Mutations in an antibody Fv against the Dibbivirus tail-completion protein

The target was the tail-completion protein of Dibbivirus: MAEQETTIDQFVPDEVEAAAYRVLSPLLPEMMLCYEGQNHNISPPYATLHVIARRDVGNPEFGPVNDDGIQQIHQVIEGTLSVKVFGGAARRHLDNLRSRTKKMSSRDIMTRERFIIYATEQVLDVNITRSEIYAEPSAILDMGFRFTQRFTDNVGLIEHVKLTGEIDEVPVSFDIDILTP

The starting Fv, numbered sequentially along each chain, was: VH: DVQLQESGPSLVKPSQTLSLTCSVTGDSEALYYASWIRKFPGNRLEYMGFVTLSGSKQYNPSLKSRISITRDTSKNQYYLDLNSVTTEDTATYYCANKDLDYWGQGTLVTVSA VL: DIVLTQSPATLSVTPGNSVSLSCRASQSVVGLLHWYQQKSHESPRLLIKYANLLESGIPSRFSGSGSGTDFTLSINSVETEDFGMYFCQQSLNPNFTFGGGTKLEIK

A model of the two together, with the target as the first chain:
Amino acid sequence: MAEQETTIDQFVPDEVEAAAYRVLSPLLPEMMLCYEGQNHNISPPYATLHVIARRDVGNPEFGPVNDDGIQQIHQVIEGTLSVKVFGGAARRHLDNLRSRTKKMSSRDIMTRERFIIYATEQVLDVNITRSEIYAEPSAILDMGFRFTQRFTDNVGLIEHVKLTGEIDEVPVSFDIDILTP
Amino acid sequence: DVQLQESGPSLVKPSQTLSLTCSVTGDSEALYYASWIRKFPGNRLEYMGFVTLSGSKQYNPSLKSRISITRDTSKNQYYLDLNSVTTEDTATYYCANKDLDYWGQGTLVTVSA
Amino acid sequence: DIVLTQSPATLSVTPGNSVSLSCRASQSVVGLLHWYQQKSHESPRLLIKYANLLESGIPSRFSGSGSGTDFTLSINSVETEDFGMYFCQQSLNPNFTFGGGTKLEIK
Repeated sequence: MAEQETTIDQFVPDEVEAAAYRVLSPLLPEMMLCYEGQNHNISPPYATLHVIARRDVGNPEFGPVNDDGIQQIHQVIEGTLSVKVFGGAARRHLDNLRSRTKKMSSRDIMTRERFIIYATEQVLDVNITRSEIYAEPSAILDMGFRFTQRFTDNVGLIEHVKLTGEIDEVPVSFDIDILTP
Repeated sequence: DVQLQESGPSLVKPSQTLSLTCSVTGDSEALYYASWIRKFPGNRLEYMGFVTLSGSKQYNPSLKSRISITRDTSKNQYYLDLNSVTTEDTATYYCANKDLDYWGQGTLVTVSA
Repeated sequence: DIVLTQSPATLSVTPGNSVSLSCRASQSVVGLLHWYQQKSHESPRLLIKYANLLESGIPSRFSGSGSGTDFTLSINSVETEDFGMYFCQQSLNPNFTFGGGTKLEIK
């Protein structure tokens, strides 16, 4: 079989996945955390994270346009964060993770990252193939999360322009707004 | 607080195995990892790999045929073995934790005949 | 491997002035980029985690910015204790890599 030669070598997490990593990594001190689909050579046990099914919650909040024509936009999203552990004692590791998400110190990290885990599912044991190769996770924990996206829009600066002229010898003027970059 | 300390020989002959020990003290929950990093003459840093308390490991692919990182859970010690060394392996060797926020003092290992 | 290119290689500055050090990644690391200081005969010291999170005990004159591929370490009003080597490090790939370093020196 060919090796796992995929675009994973160029895997780049988005901001939601990166925030999830920063929240989860300190809550799994006993193993390395990777992104699902990321290429690596870590021997088990290790964990992966995956962000599933994201949706907007409510309307975006629009900030003021700054002096450079840039507007800040905040959008709350929610979704499911799936953590899989490969290798021995996977259920115990995920039970510990679930418990750690409830600690005050973990909540401080979540607030800092704007990534809040608000619900946890039951840890699901997965039957594993007994071999020298761990092809499937040994346990899975799904968690509900909310994340506040912050992004910008270059809406430009409005410059007011007055056009003047005549129609049928009657002076007319038009005020129009021209967006500049 | 977490403290890490490297120990081992400061001089190794070419073709031999370089063997170092990282001794870790402090809160054991903060010490699930040992990473090894080396600094070559000229200030280039190279991450060598890690082992966890649970025994999982990863090695820098450039070293994978020569490197072994192991642990002894009863002694809070982690070990680096680098086989078949050459003068190009002369470096200061450090151990560190998972996030590389705690480093040992480093130990200079010179490889020469 | 994710290559981190630091510039300049050497930066001479008079204490009291401000400086910026650059780290450019060969691919996006989003914000999984960290900054270290290493003074002569010392071990590296973590200054900034995740591009912009100042570590406990690090003076507030240090700050970090950037995301994706371009990152900056800024030192506002350099003090004499700040001279030494500075390294960036990425943690997106578990095979961590470091930049080649910037030497901050007096004058």

All structures and binding outcomes described here were computed predictions, not measurements.

The first trial combined VH Ser56→Tyr and VL Leu53→Val. The serine lay against target Pro44 and Pro45, hydrogen-bonding to the latter's backbone, and the leucine touched target Arg112. Computed binding fell sharply. The variant could not be placed reliably, possibly because tyrosine was too bulky beside the prolines.

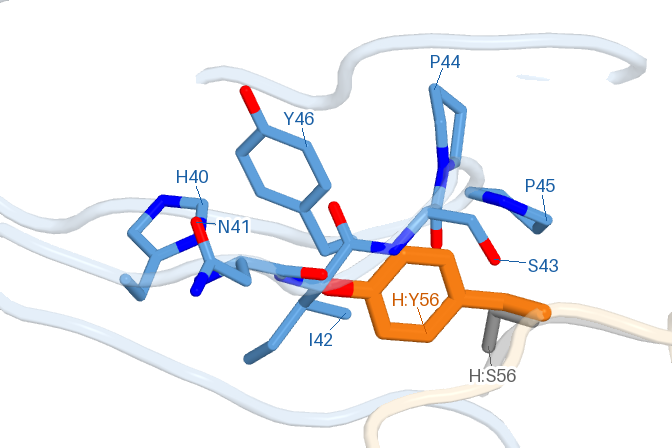
VH Ser56→Tyr overlaid on the reference pose near target Pro44 and Pro45, with the old side chain gray, the new one orange and target residues blue. These views use one predicted model apiece and draw its polar contacts as dashes; a bond that most other predictions lack is treated as absent in the text.

Next came VH Lys57→Ile and VL Ser91→Pro. The lysine's backbone hydrogen-bonded to target Ser43, while the serine had no stable contact. This variant was predicted to bind more tightly and became the reference. Isoleucine kept the backbone bonds, and proline grazed target Tyr21. VH Lys98 now met target Pro29 and VL Leu32 met target Arg22, suggesting an indirect benefit from resettled loops.

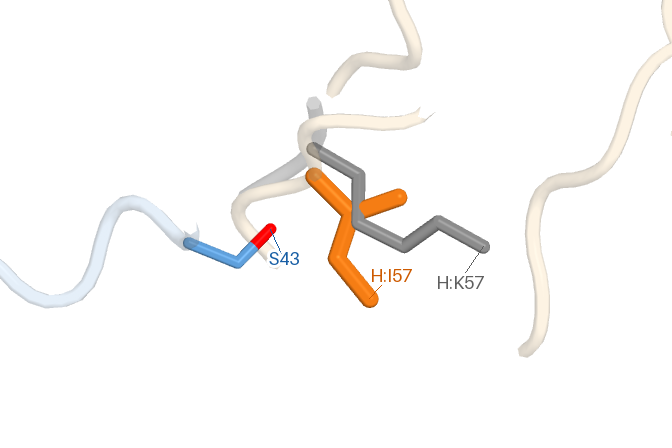
VH Lys57→Ile beside target Ser43.

The third trial made VH Gln58→Asn, VL Tyr50→Arg and VL Asn93→Ser. On the target, the glutamine touched Asn41 and Ile42, the tyrosine touched Arg22, and the asparagine skimmed Gln10, Gln38 and Asn39. Predicted binding was much weaker, and no dependable complex emerged. Repulsion between the new arginine and target Arg22 may have contributed.

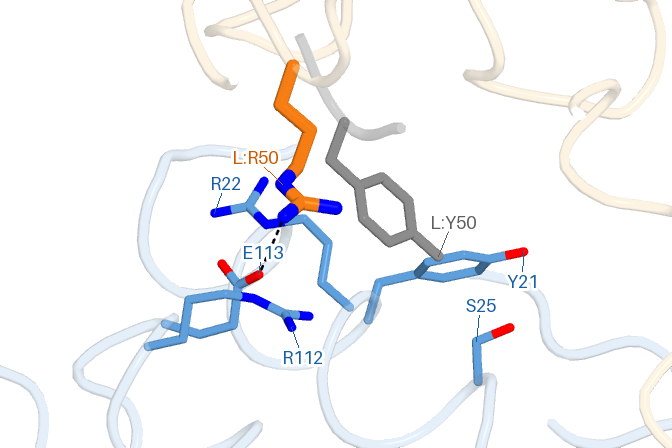
VL Tyr50→Arg near target Tyr21, Arg22 and Arg112.

The fourth trial introduced VH Tyr32→Leu, VH Gln58→Tyr, VL Leu53→Gln and VL Leu92→Val. The old residues contacted, respectively, target Pro29 and Glu30; Asn41 and Ile42; Arg112; and Pro13, Tyr35 and Gln38. Computed binding went up, and all four mutations were carried forward. VL Gln53 hydrogen-bonded to target Arg112 and Glu113, a charged pair that plausibly suited an amide better than leucine. The other three retained part or all of their contacts, and no mutation could be credited alone.

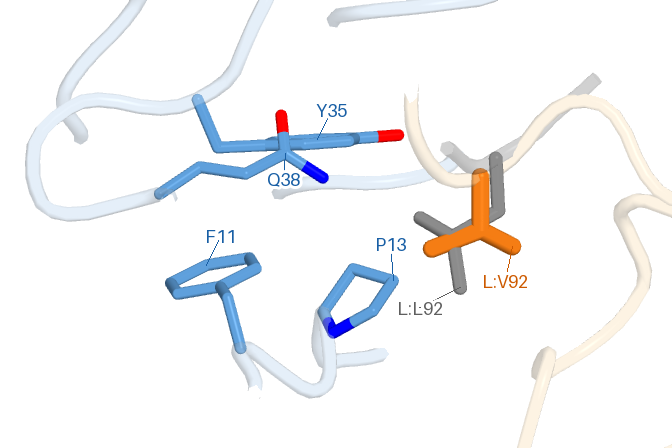
VL Leu92→Val among target Pro13, Tyr35 and Gln38.

VH Leu32→Ile, VH Ser56→Met, VL Leu32→Phe and VL Tyr50→Asp followed. The outgoing VH residues touched target Pro29, Glu30 and Pro45, and the VL pair covered target Ala18 and Arg22. The variant was predicted to bind far more weakly. Its position on the target was uncertain, although crowding at VH 56 was again a possible cause.

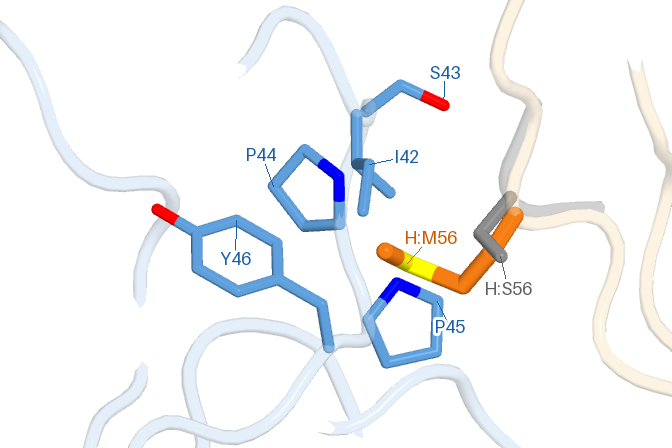
VH Ser56→Met overlaid on the reference pose near target Pro44 and Pro45.

The sixth trial changed only VL, with Ser28→Asp, Val30→Pro, Leu32→Asp and Val92→Met. Between them, the original residues touched target Val12 to Asp14, Ala18, Arg22 and Gln38. Computed binding dropped steeply. VL Asp32 formed a salt bridge with target Arg22, but neither it nor VL Pro30 covered target Ala18. The new charge pair apparently did not compensate for the lost nonpolar packing.

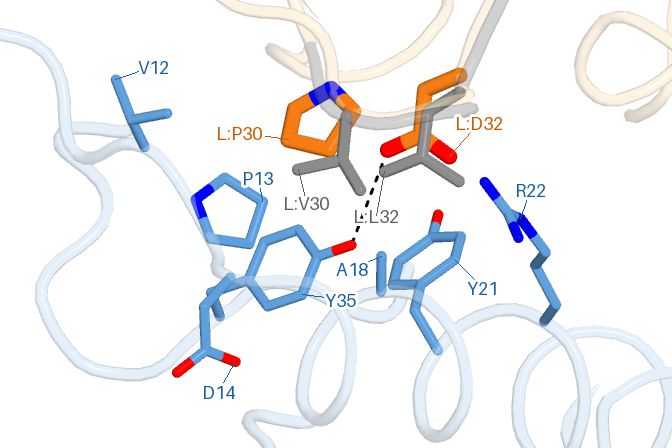
VL Val30→Pro and Leu32→Asp near target Pro13, Ala18 and Arg22.

The seventh trial comprised VH Leu32→Lys and VL Val30→Lys, Leu32→Met and Asn93→Thr. The VH leucine rested on target Pro29 and Glu30, the VL valine and leucine shared target Ala18, and the asparagine brushed target Gln38. Much weaker binding was predicted. VH Lys32 lost target Pro29 and VL Lys30 lost target Ala18, although the methionine added target Tyr21. Charged side chains were probably poor substitutes at these nonpolar contacts.

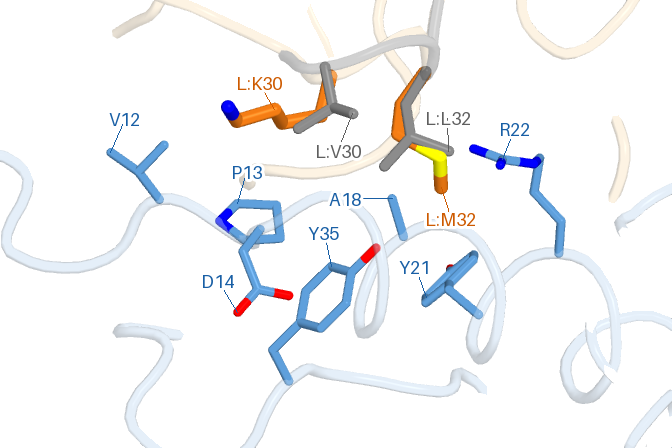
VL Val30→Lys and Leu32→Met near target Asp14, Ala18 and Tyr21.

VH Leu32→Phe was then paired with VL Ser28→Gly, replacing a leucine on target Pro29 and Glu30 and a serine at the edge of target Val12 and Pro13. Computed binding went down markedly. Phenylalanine kept both partners and glycine still grazed target Val12, so the contacts did not explain the loss.

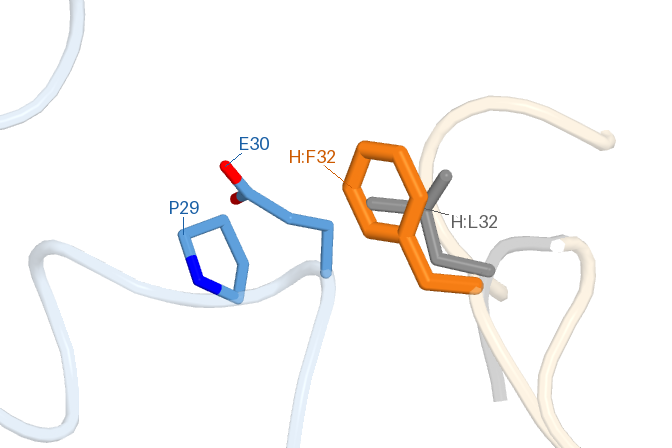
VH Leu32→Phe beside target Pro29 and Glu30.

The ninth trial tested VH Ser56→Gly and VL Pro94→Leu. The serine hydrogen-bonded to the backbone of target Pro45, and the proline sat against target His40 and Ile42. The variant was predicted to bind more weakly. Glycine gave up that bond, leucine retained only target Ile42, and VH Ile57 lost a bond to target Ser43. Any of these losses could have contributed.

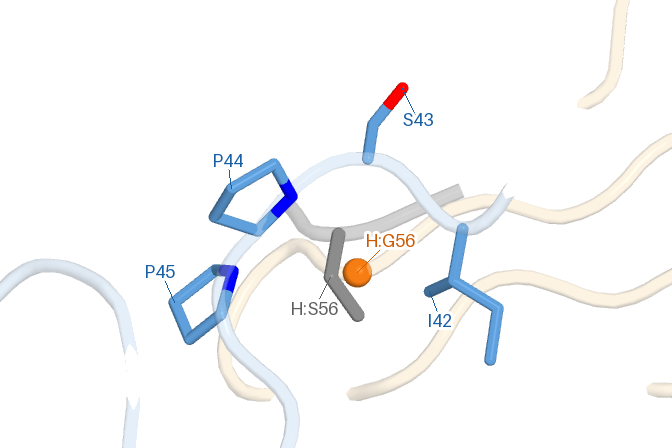
VH Ser56→Gly beside target Ser43, Pro44 and Pro45.

In the tenth trial, VH Ser56→Asn replaced the same serine, and VL Val92→Thr replaced a valine touching target Pro13 and Gln38. Predicted binding declined greatly, with no trustworthy arrangement of the complex. Asparagine, like tyrosine and methionine, may have exceeded the space at VH 56, though the polar threonine could also have been responsible.

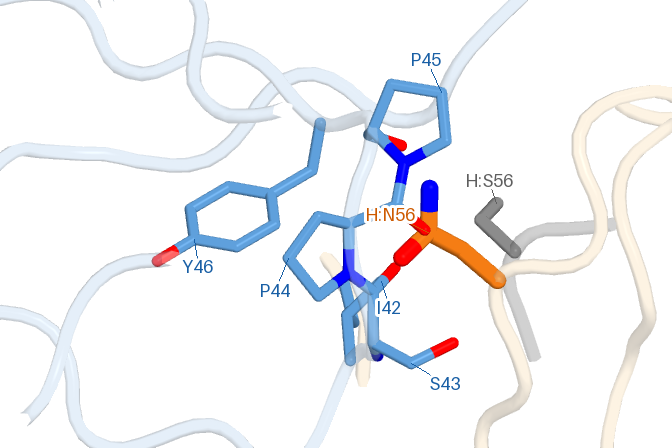
VH Ser56→Asn overlaid on the reference pose near target Pro44 and Pro45.

The eleventh trial brought together VH Ser54→Val, VH Ser56→Gly and VL Gly31→Asp. Both serines contacted target Pro45, whereas the VL glycine had no lasting partner. The design was predicted to bind more tightly and became the reference. Valine spanned target Glu30, Pro45 and His93, and aspartate formed a salt bridge with target Arg22 while the neighbouring nonpolar residues stayed in place. Since VH Gly56 made only glancing contact and had accompanied a loss earlier, the other two mutations were the likelier contributors.

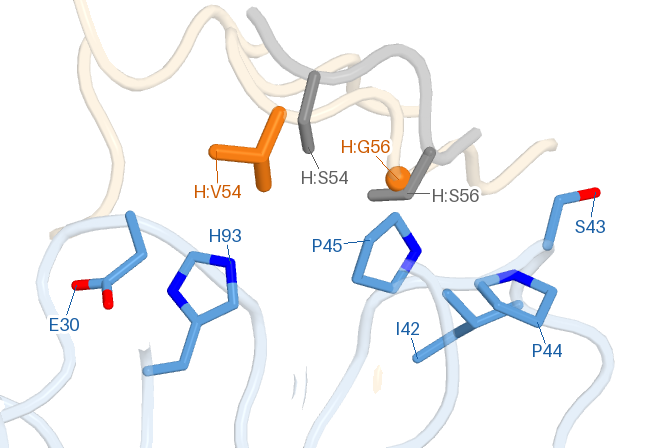
VH Ser56→Gly and Ser54→Val near target Glu30, Pro45 and His93.

VL Ser28→Asn and Val30→Phe came next. The serine brushed target Val12 and Pro13, and the valine nestled against target Pro13, Asp14 and Ala18. Computed binding fell far below that of the reference. Phenylalanine shifted to target Glu15 and Ala18, asparagine met target Val12, and VL Leu32 lost target Arg22. The large ring may have displaced the loop.

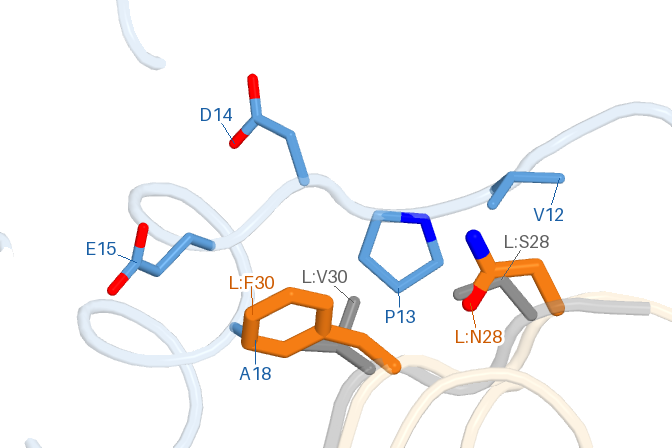
VL Val30→Phe and Ser28→Asn near target Val12, Glu15 and Ala18.

The thirteenth trial made VH Val54→Thr, VL Gln27→Lys and VL Asp31→Tyr. On the target, the valine touched Glu30, Pro45 and His93, the glutamine bonded to the Phe11 backbone, and the aspartate paired with Arg22. A large decrease in binding was predicted. All three replacements formed hydrogen bonds, but these apparently did not make up for losing the His93 contact, the Phe11 bond and the salt bridge.

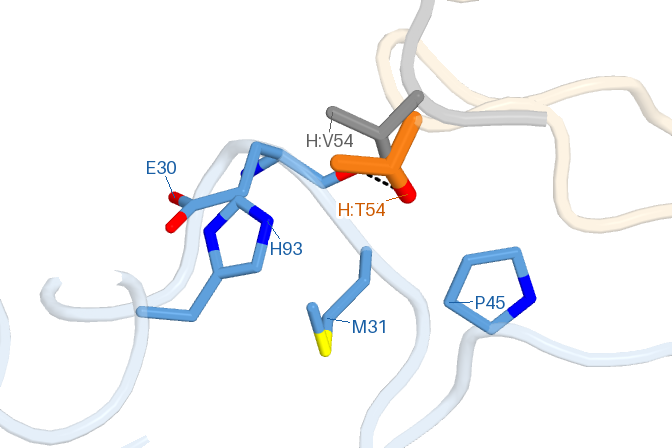
VH Val54→Thr among target Glu30, Pro45 and His93.

The fourteenth trial combined VH Val54→Gln with two reversions, VH Gly56→Ser and VL Gln53→Leu. The valine and glycine both lay by target Pro45, and the VL glutamine bonded to target Arg112 and Glu113. Computed binding went down. Serine bonded to the target backbone again and VH Gln54 bonded to target His93, but packing on target Glu30 and the bonds from VL 53 disappeared. Those losses probably outweighed the gains.

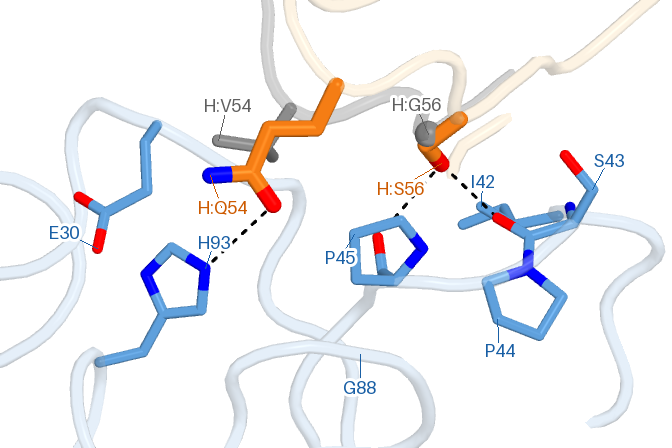
VH Val54→Gln and Gly56→Ser near target Ser43, Pro45 and His93.

VH Tyr58→Phe was then tested with VL Val30→Gly, Leu32→Val and Tyr50→Glu. The VH tyrosine touched target Ile42, and the VL residues covered target Pro13, Asp14, Ala18 and Arg22. The variant was predicted to bind much more weakly. Phenylalanine kept its contact and glutamate formed a salt bridge with target Arg22, but the shortened residues at VL 30 and 32 largely withdrew from the target, a likely cause of the decline.

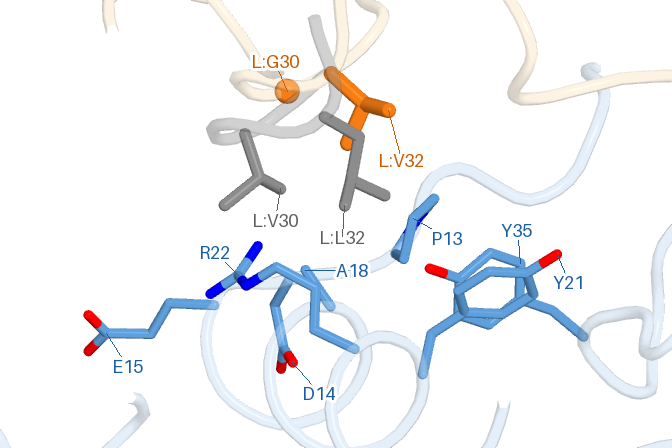
VL Leu32→Val and Val30→Gly near target Pro13, Ala18 and Arg22.

The sixteenth trial paired VH Thr52→Lys with VL Gln27→Ile. The threonine skimmed target Glu30 and Met31, and the glutamine engaged target Phe11 and Val12. Computed binding decreased sharply. Lysine reached target Glu30, Met31 and Pro45, while VH Val54 lost its packing, suggesting that the longer side chain pushed it aside. Isoleucine touched target Gln10 and Val12 but lacked the bond to Phe11.

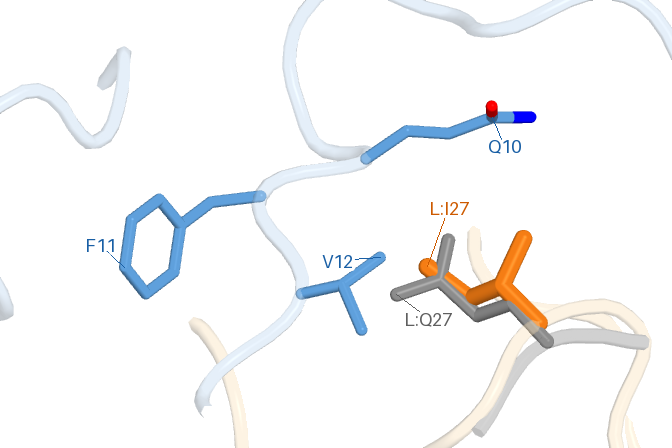
VL Gln27→Ile beside target Gln10, Phe11 and Val12.

The seventeenth trial introduced VH Tyr33→Gly and VH Tyr58→Pro. The first ring lay on target Met31 and Met32, and the second on target Ile42. Predicted binding was essentially unchanged, and the reference was retained. Both replacements made only faint contact, but VH Phe50 moved from target Ile42 to Glu30 and Met31, perhaps compensating in part.

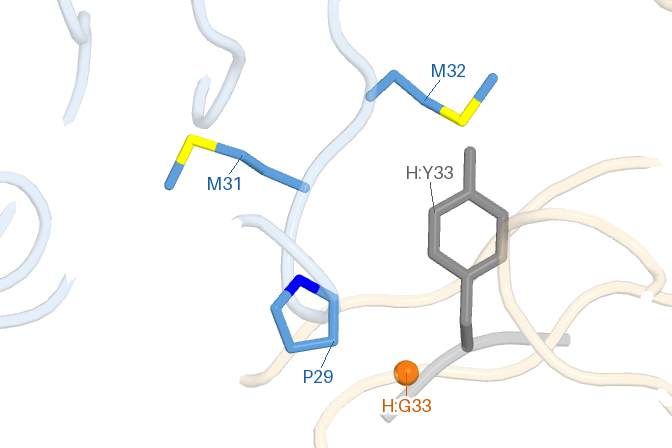
VH Tyr33→Gly near target Pro29, Met31 and Met32.

The best design overall came from the eleventh trial and was predicted to bind far more tightly than the starting Fv, with a confidently modelled interface. It carried VH Leu32, Val54, Gly56, Ile57 and Tyr58, together with VL Asp31, Gln53, Pro91 and Val92: VH: DVQLQESGPSLVKPSQTLSLTCSVTGDSEALLYASWIRKFPGNRLEYMGFVTLVGGIYYNPSLKSRISITRDTSKNQYYLDLNSVTTEDTATYYCANKDLDYWGQGTLVTVSA VL: DIVLTQSPATLSVTPGNSVSLSCRASQSVVDLLHWYQQKSHESPRLLIKYANQLESGIPSRFSGSGSGTDFTLSINSVETEDFGMYFCQQPVNPNFTFGGGTKLEIK

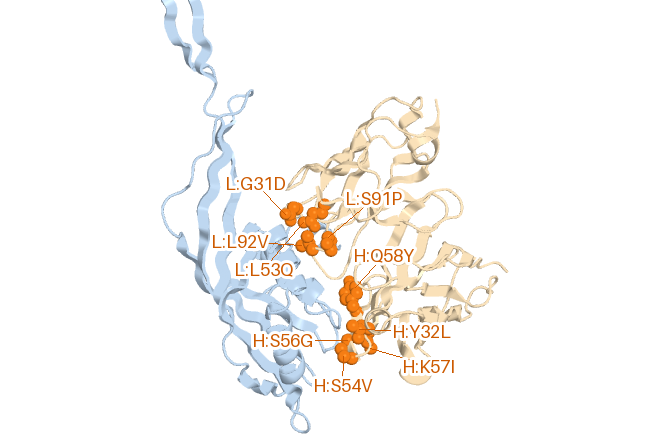
The whole final complex, with the target pale blue, the binder pale orange and side chains that differ from the start as orange spheres.

Because mutations always came in groups, the preferences at single positions remained inferences. In VL, the predictions favored the medium-sized aliphatic residues Val30 and Leu32 over target Pro13 and Ala18, with VL Asp31 and Tyr50 against target Arg22. They also favored amides at VL 27, for the target Phe11 backbone, and at VL 53, for target Arg112 and Glu113. In VH, they favored leucine at 32 on target Pro29, valine at 54 between target Pro45 and His93, and glycine or serine at 56. VH Ile57 and Lys98 supplied hydrogen bonds to the target backbone, whereas the rings at VH 33 and 58 could be removed together with little predicted effect.

The predictions disfavored designs with larger residues at VH 56, lysine at VH 52, a charge at VL 50, or replacements of VL Ser28, Val30 or Leu32. A salt bridge to target Arg22 accompanied tighter predicted binding only when it came from a previously unused position and left the surrounding packing intact.